# Fitting a nanobody to a KTSC domain

Arginines and aromatic rings lie side by side on this site, so a binder has to accommodate both positive charge and greasy surface. The target is a KTSC domain-containing protein from an unclassified Mesorhizobium, and the binder is a nanobody. Every structure and binding effect described here was computed, not measured.

Target sequence: MPSTSIEKTKYDPTSRILSVWFVASGKRYDFEEVPPETYAALRSAFVKGRYFNDHIRNHFRYRQVPD

Starting nanobody: QVQLVESGGGVVQPGRSLRLSCAASGSTDYIASMGWYRQAPGKQRELVASIDILDLSTNYADSVKGRFTISRDNSKNTMYLQMNSLKPEDTAVYYCYAKAFPSGRRSRGAKYPYWGQGTQVTVSS

Structure prediction before any mutation:
């Protein structure tokens, strides 16, 4: 049963960077060029991991943020 | 640019174990997934195992489930394939691969494959 458990998110509308902290890895990833409406939809999604997988994971470049 | 170097191949008897290593260097912050493919003589390269870097979910070929385990050491940018209960049909060149975003220009979500040089695994009595 694949699922993506999100611990926390942060969004900067000026830079359009969405930061996501994942429960499994304990790591932060920054997603680039994320529209504000995509962040709003993620916040309001009933199952956030599903929305993330369907609309974010394969649509925006991301990188692991070094500790 | 991601560079991948495999090690750990060799010749072993059926039923024994081997552990393959894949060291990644370069733009490793942009790696999205890693895995192992293998190619036996006269056959096409086939997926053996993969791991998603975000959620650590894994995928295995049916022929290796329960015998092989993929894992990753974040601190060393190294991926491993533990191969237990080896069989002659596991004989192949094993390739590490990664899918990663280009580091310079924004890719708009495009990921590119990167391959290692391969390491030979031979299972025979």
């Amino acid at each position: 049963m694949p699922s993506t458990s999100i611990e926390k998110t942060k969004y900067d509308p000026t830079s359009r960077i969405l930061s996501v902290w994942f429960v499994a890895s304990g790591k932060r990833y920054d997603f680039e060029e994320v529209p504000p409406e995509t962040y709003a939809a993620l916040r309001s999604a009933f199952v956030k991991g599903r929305y993330f997988n369907d609309h974010i994971r394969n649509h925006f470049r991301y990188r692991q943020v070094p500790d | 640019q991601v560079q991948l170097v495999e090690s750990g191949g060799g010749v072993v008897q059926p039923g024994r174990s081997l552990r393959l290593s894949c060291a990644a260097s370069g733009s490793t912050d942009y790696i999205a997934s890693m895995g192992w493919y293998r190619q036996a003589p006269g056959k096409q390269r086939e997926l053996v195992a993969s791991i998603d870097i975000l959620d650590l979910s894994t995928n295995y070929a049916d022929s290796v489930k329960g015998r092989f385990t993929i894992s990753r050491d974040n601190s060393k940018n190294t991926m491993y394939l533990q191969m237990n209960s080896l069989k002659p049909e596991d004989t192949a060149v094993y390739y590490c691969y990664a899918k990663a975003f280009p580091s310079g220009r924004r890719s708009r979500g495009a990921k590119y494959p990167y391959w290692g040089q391969g390491t030979q695994v031979t299972v025979s009595s």

Numbering runs sequentially along each chain, without an antibody scheme. Replacements are always in the binder, and each mutant was built on and compared with the working design, the best one so far.

## The CDR loops and the target's strands

The first mutant was p.Arg105Gln in CDR3, where the arginine made a backbone hydrogen bond to target Arg61. For this variant, predicted affinity held about steady, and it was not kept. Glutamine made the same bond, which presumably did not need a charged side chain.

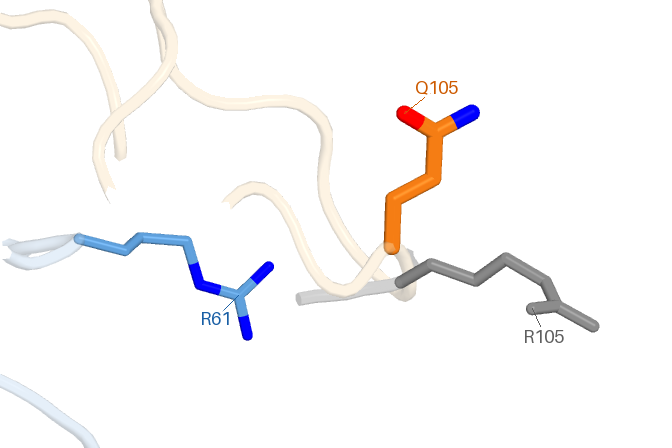
Binder p.Arg105Gln near target Arg61, with the old side chain gray, the new one orange and target residues blue. The close-ups each come from a single predicted structure, whose polar contacts are dashed; some don't hold up in repeat predictions, and the text doesn't count them.

Next came p.Tyr30Gln + p.Leu54Thr. Tyr30 in CDR1 lay against target Arg61 and Arg63, while Leu54 in CDR2 nestled among target Phe22, Tyr29, Phe52, Arg57 and Tyr62. Predicted target engagement was greatly reduced, and no reliable binding arrangement emerged. Both replacements gave up nonpolar surface, but their effects could not be separated.

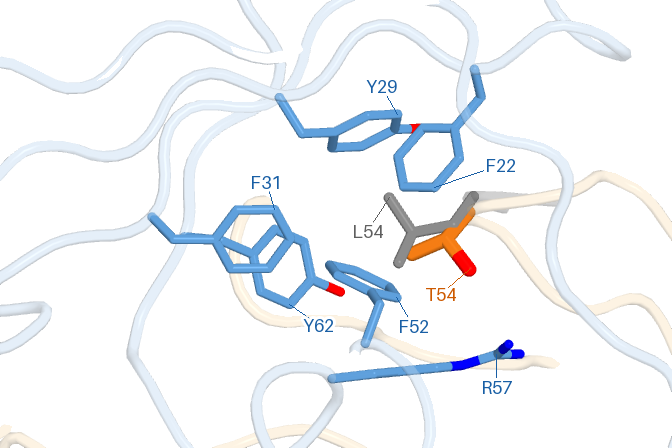
The p.Leu54Thr replacement among target Phe22, Tyr29, Phe31, Phe52, Arg57 and Tyr62.

In CDR3, p.Arg108Pro replaced a residue that only grazed target His59. The calculation suggested essentially unchanged binding, so the working design stayed. Proline made no lasting contact. Elsewhere, binder Tyr30 gained a hydrogen bond to target Glu32 and binder Ile53 packed against target Tyr29, while binder Asp55 and Arg105 lost their bonds to target Thr4 and Arg61. These shifts may have cancelled out.

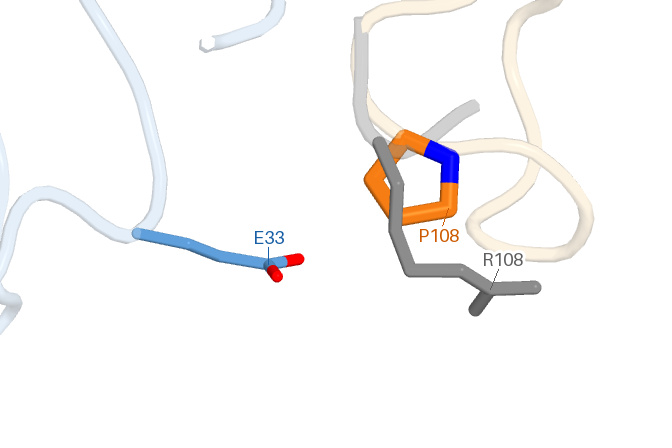
Binder p.Arg108Pro, shown with target Glu33.

With p.Tyr30Asp, an acid replaced the ring resting on target Arg61 and Arg63. This weakened predicted affinity and left the pose uncertain. An acid looks attractive beside arginines, but short aspartate probably could not replace the broad surface that tyrosine offered them.

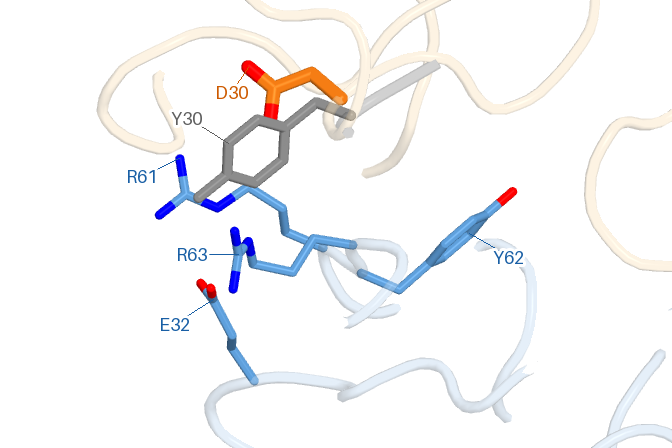
Binder p.Tyr30Asp, overlaid on the earlier pose, with target Glu32, Arg61, Tyr62 and Arg63.

## CDR3 beside target Arg61

The pair p.Pro102Ser + p.Ala110Glu changed a proline whose backbone hydrogen-bonded to target Arg61 and an alanine with no persistent contact. This mutant was expected to bind more avidly and became the working design. Ser102 kept the backbone bond, and Glu110 stayed off the target. Binder Ile53 gained packing against target Tyr29 and binder Leu54 a backbone bond to target Ser25, although binder Arg106 lost its packing and salt bridge with target Glu33. The loops may have settled differently, but neither replacement could be credited alone.

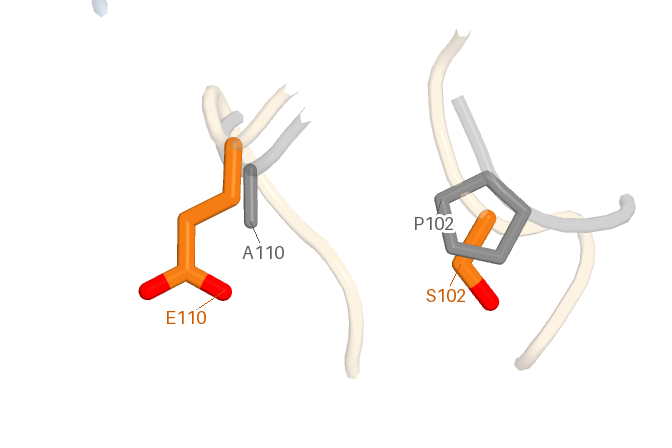
Binder p.Pro102Ser + p.Ala110Glu, with no target residue close enough to draw.

The replacement p.Phe101Tyr added a hydroxyl to a ring sitting against target Arg61 and Tyr62. Computed affinity declined. Tyrosine touched the same residues, but binder Leu54 lost its bond to target Ser25. A polar group here may have disturbed the fit, though the local contacts did not show how.

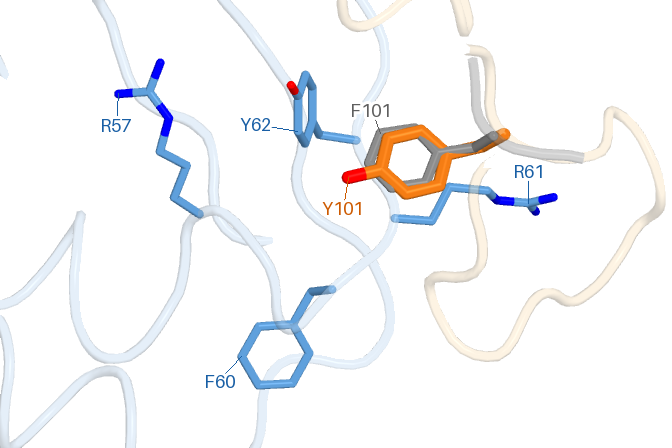
Binder p.Phe101Tyr beside target Arg57, Phe60, Arg61 and Tyr62.

Then p.Gly109Leu put a side chain where glycine had brushed target Asn58, Phe60 and Arg61. Modelled engagement dropped sharply, with no dependable pose. Leucine may have lacked room, or the loop may have needed backbone angles that glycine adopts most easily.

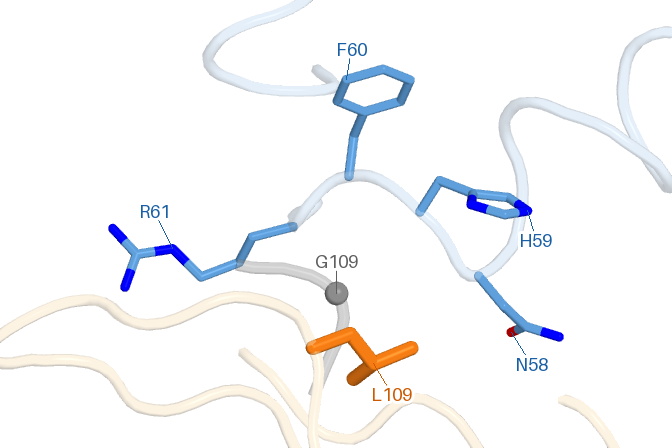
Binder p.Gly109Leu near target Asn58, His59, Phe60 and Arg61.

## The aromatic patch and the Arg61–Gln64 stretch

In CDR2, p.Leu54Glu replaced the leucine that by now touched target Phe22, Tyr29, Phe31, Phe52, Arg57 and Tyr62 and bonded through its backbone to target Ser25. The prediction was for much poorer binding, and the complex could not be placed with confidence. Burying a carboxylate among rings probably cost more than nearby target Arg57 could repay.

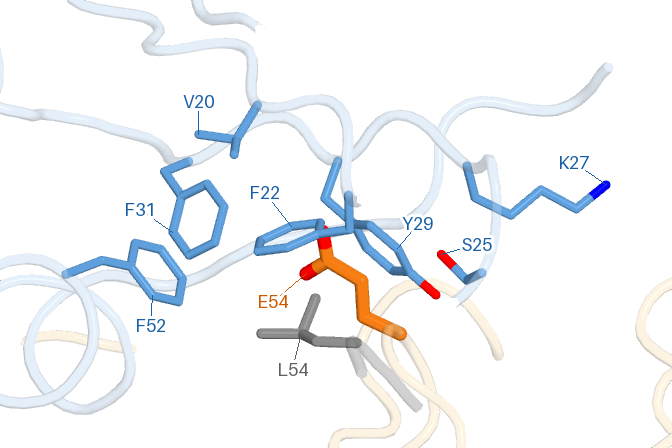
Binder p.Leu54Glu, overlaid on the earlier pose, with target Val20, Phe22, Ser25, Lys27, Tyr29, Phe31 and Phe52.

In CDR1, p.Asp29Gln neutralized a residue that formed a salt bridge with target Arg63 and a backbone-to-backbone hydrogen bond with target Gln64. This improved predicted affinity and was carried forward. Glutamine kept the backbone bond and lay along target Arg63, while binder Leu54 lost contact with target Phe31. Exposed salt bridges often contribute little, so packing by the longer side chain may have been worth more.

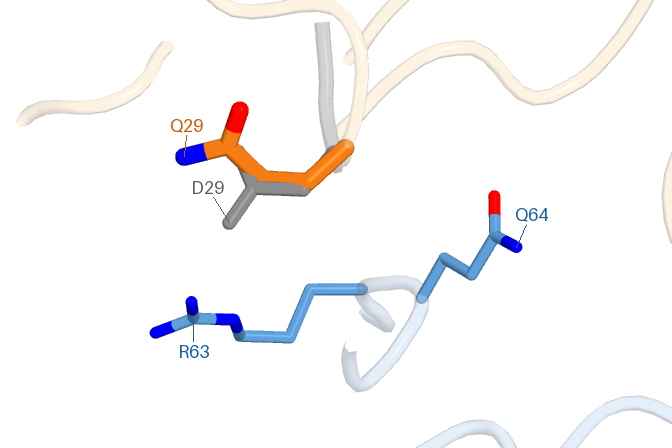
Binder p.Asp29Gln against target Arg63 and Gln64.

The mutant p.Gln29Ile + p.Ile53Leu replaced that glutamine along with the CDR2 isoleucine, which packed against target Tyr29 and hydrogen-bonded to it through the backbone. It was expected to bind far less avidly, and no convincing pose appeared. Adding a beta branch at position 29 or removing one at 53 could each have upset a backbone bond.

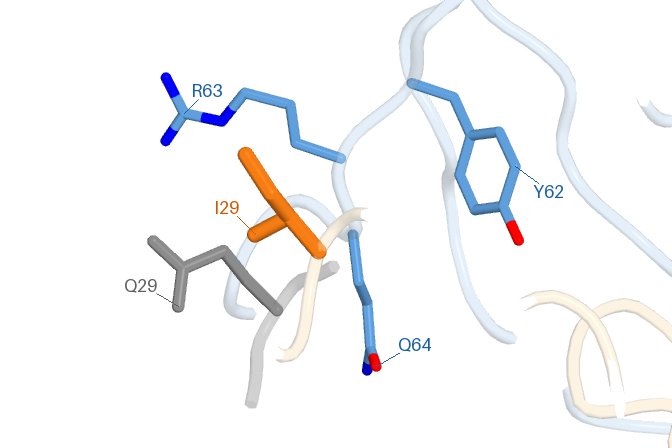
The p.Gln29Ile replacement beside target Tyr62, Arg63 and Gln64.

Another pair, p.Ile53Phe + p.Ser107Gly, changed the same contact with target Tyr29 and a CDR3 serine resting on target Arg61. Predicted affinity fell steeply, without a trustworthy pose. Crowding by phenylalanine and a looser CDR3 were both plausible causes.

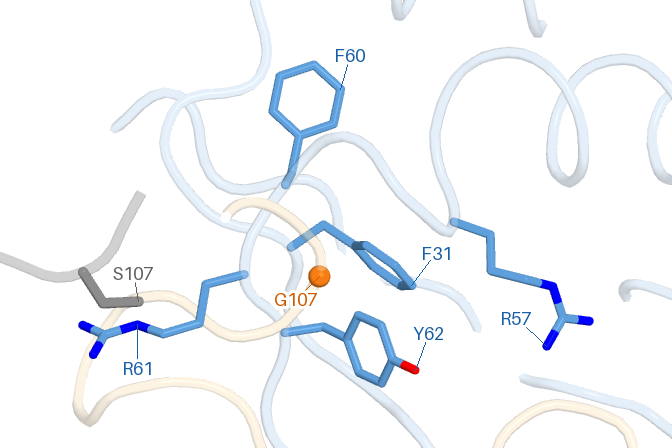
The p.Ser107Gly replacement, overlaid on the earlier pose, with target Phe31, Arg57, Phe60, Arg61 and Tyr62.

With p.Tyr30Arg, a positive side chain replaced the ring lying on target Arg61 and Arg63. Computed engagement was reduced. The new arginine formed a salt bridge with target Glu32 and packed on target Arg63, but sat close to the like charges of both target arginines. Binder Ser107 also lost contact with target Arg61. Since aspartate had fared worse too, the neutral ring probably suited this spot better than either charge.

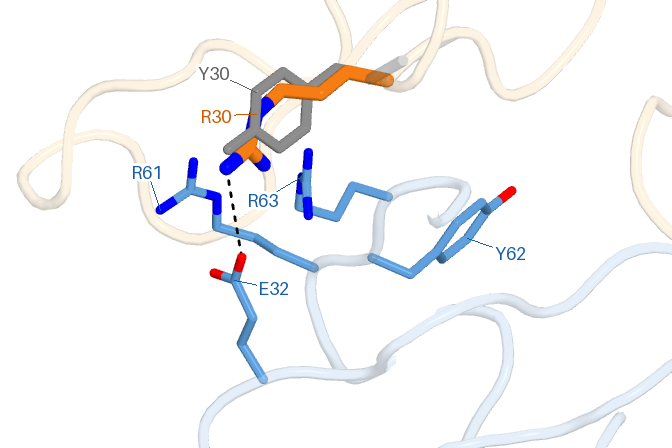
Binder p.Tyr30Arg among target Glu32, Arg61, Tyr62 and Arg63.

In CDR3, p.Phe101Asp swapped the ring against target Arg61 and Tyr62 for an acid. The calculation pointed to far poorer binding and gave no reliable pose. Together with the tyrosine result, this suggested a preference for a wholly nonpolar side chain, despite the neighboring arginine.

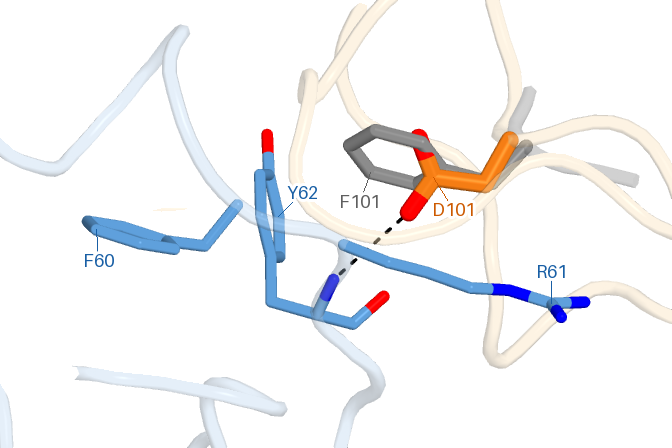
Binder p.Phe101Asp near target Phe60, Arg61 and Tyr62.

## CDR2 around target Tyr29 and Arg57

The replacement p.Ile53Val trimmed one carbon from the residue that packed on and backbone-bonded to target Tyr29. Predicted affinity improved greatly, and this became the working design. Valine kept both interactions, and binder Leu56 now reached target Ala24. A smaller, still beta-branched side chain may have let CDR2 sit closer. That would fit the leucine and phenylalanine mutants, although each carried a second replacement.

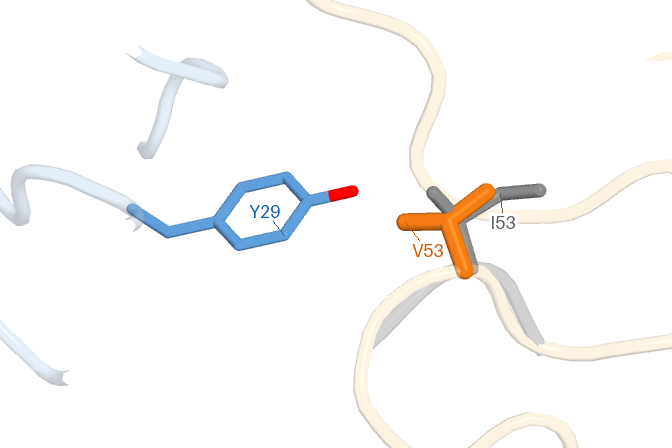
Binder p.Ile53Val against target Tyr29.

Next door, p.Leu54Ser shrank the side chain lodged among target Phe22, Tyr29, Phe52, Arg57 and Tyr62. This mutant was expected to bind much less avidly, and its pose was unresolved. Like glutamate and threonine, serine probably could not supply the hydrophobic bulk this patch favored.

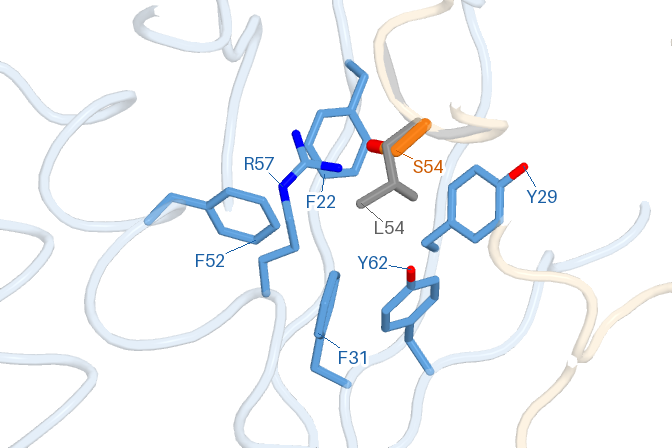
Binder p.Leu54Ser, overlaid on the earlier pose, with target Phe22, Tyr29, Phe31, Phe52, Arg57 and Tyr62.

The pair p.Asp52Pro + p.Asp55Asn removed two acids that formed salt bridges with target Arg57; Asp55 also packed against and hydrogen-bonded to target Thr4. Modelled affinity declined sharply, and no credible pose remained. Lost charge pairing was a likely cause, but proline could also have distorted CDR2.

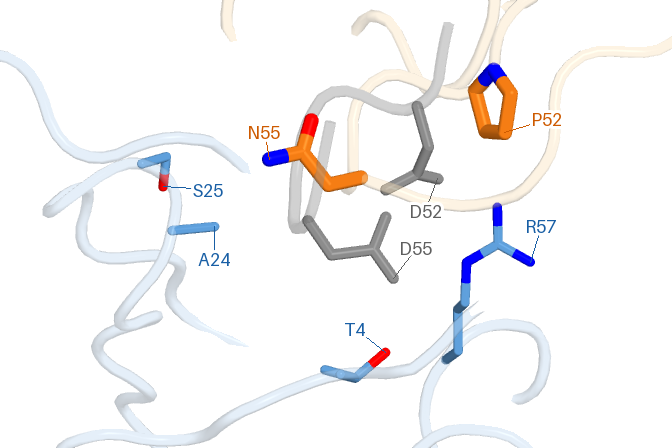
Binder p.Asp52Pro + p.Asp55Asn with target Thr4, Ala24, Ser25 and Arg57.

## The whole interface

The best design carried p.Asp29Gln + p.Ile53Val + p.Pro102Ser + p.Ala110Glu. It was predicted to bind far better than the starting nanobody, with a confidently modelled interface.

Final nanobody: QVQLVESGGGVVQPGRSLRLSCAASGSTQYIASMGWYRQAPGKQRELVASIDVLDLSTNYADSVKGRFTISRDNSKNTMYLQMNSLKPEDTAVYYCYAKAFSSGRRSRGEKYPYWGQGTQVTVSS

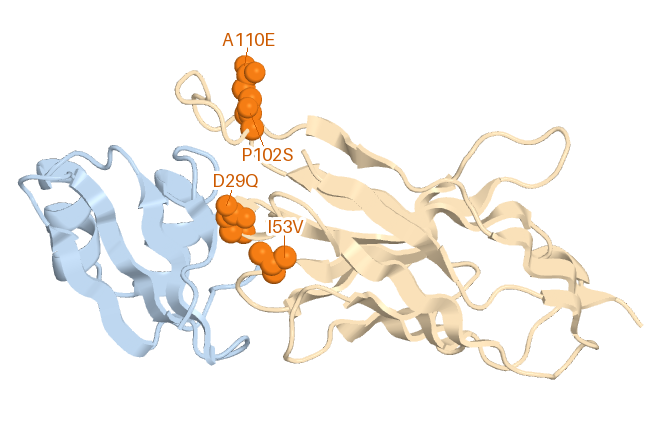
The final complex, with the target pale blue, the binder pale orange and side chains that differ from the start as orange spheres.

The predictions favored a hydrophobic anchor, binder Leu54, in the target's aromatic patch, with compact Val53 beside it on target Tyr29. They favored rings along the target's Arg61–Arg63 stretch: binder Tyr30 on the arginines and nonpolar Phe101 on Arg61 and Tyr62. At binder position 29, neutral glutamine was preferred to aspartate, with the backbone bond to target Gln64 preserved.

Binder Asp52 and Asp55 looked worth keeping opposite target Arg57, though they were only tested together. Binder Ser102 and Glu110 likewise came as a pair, while positions 105 and 108 tolerated the replacements tried. The predictions argued against polar residues at binder positions 54 and 101, either charge at 30, bulk at 109, and adding an acid simply because a target arginine is nearby.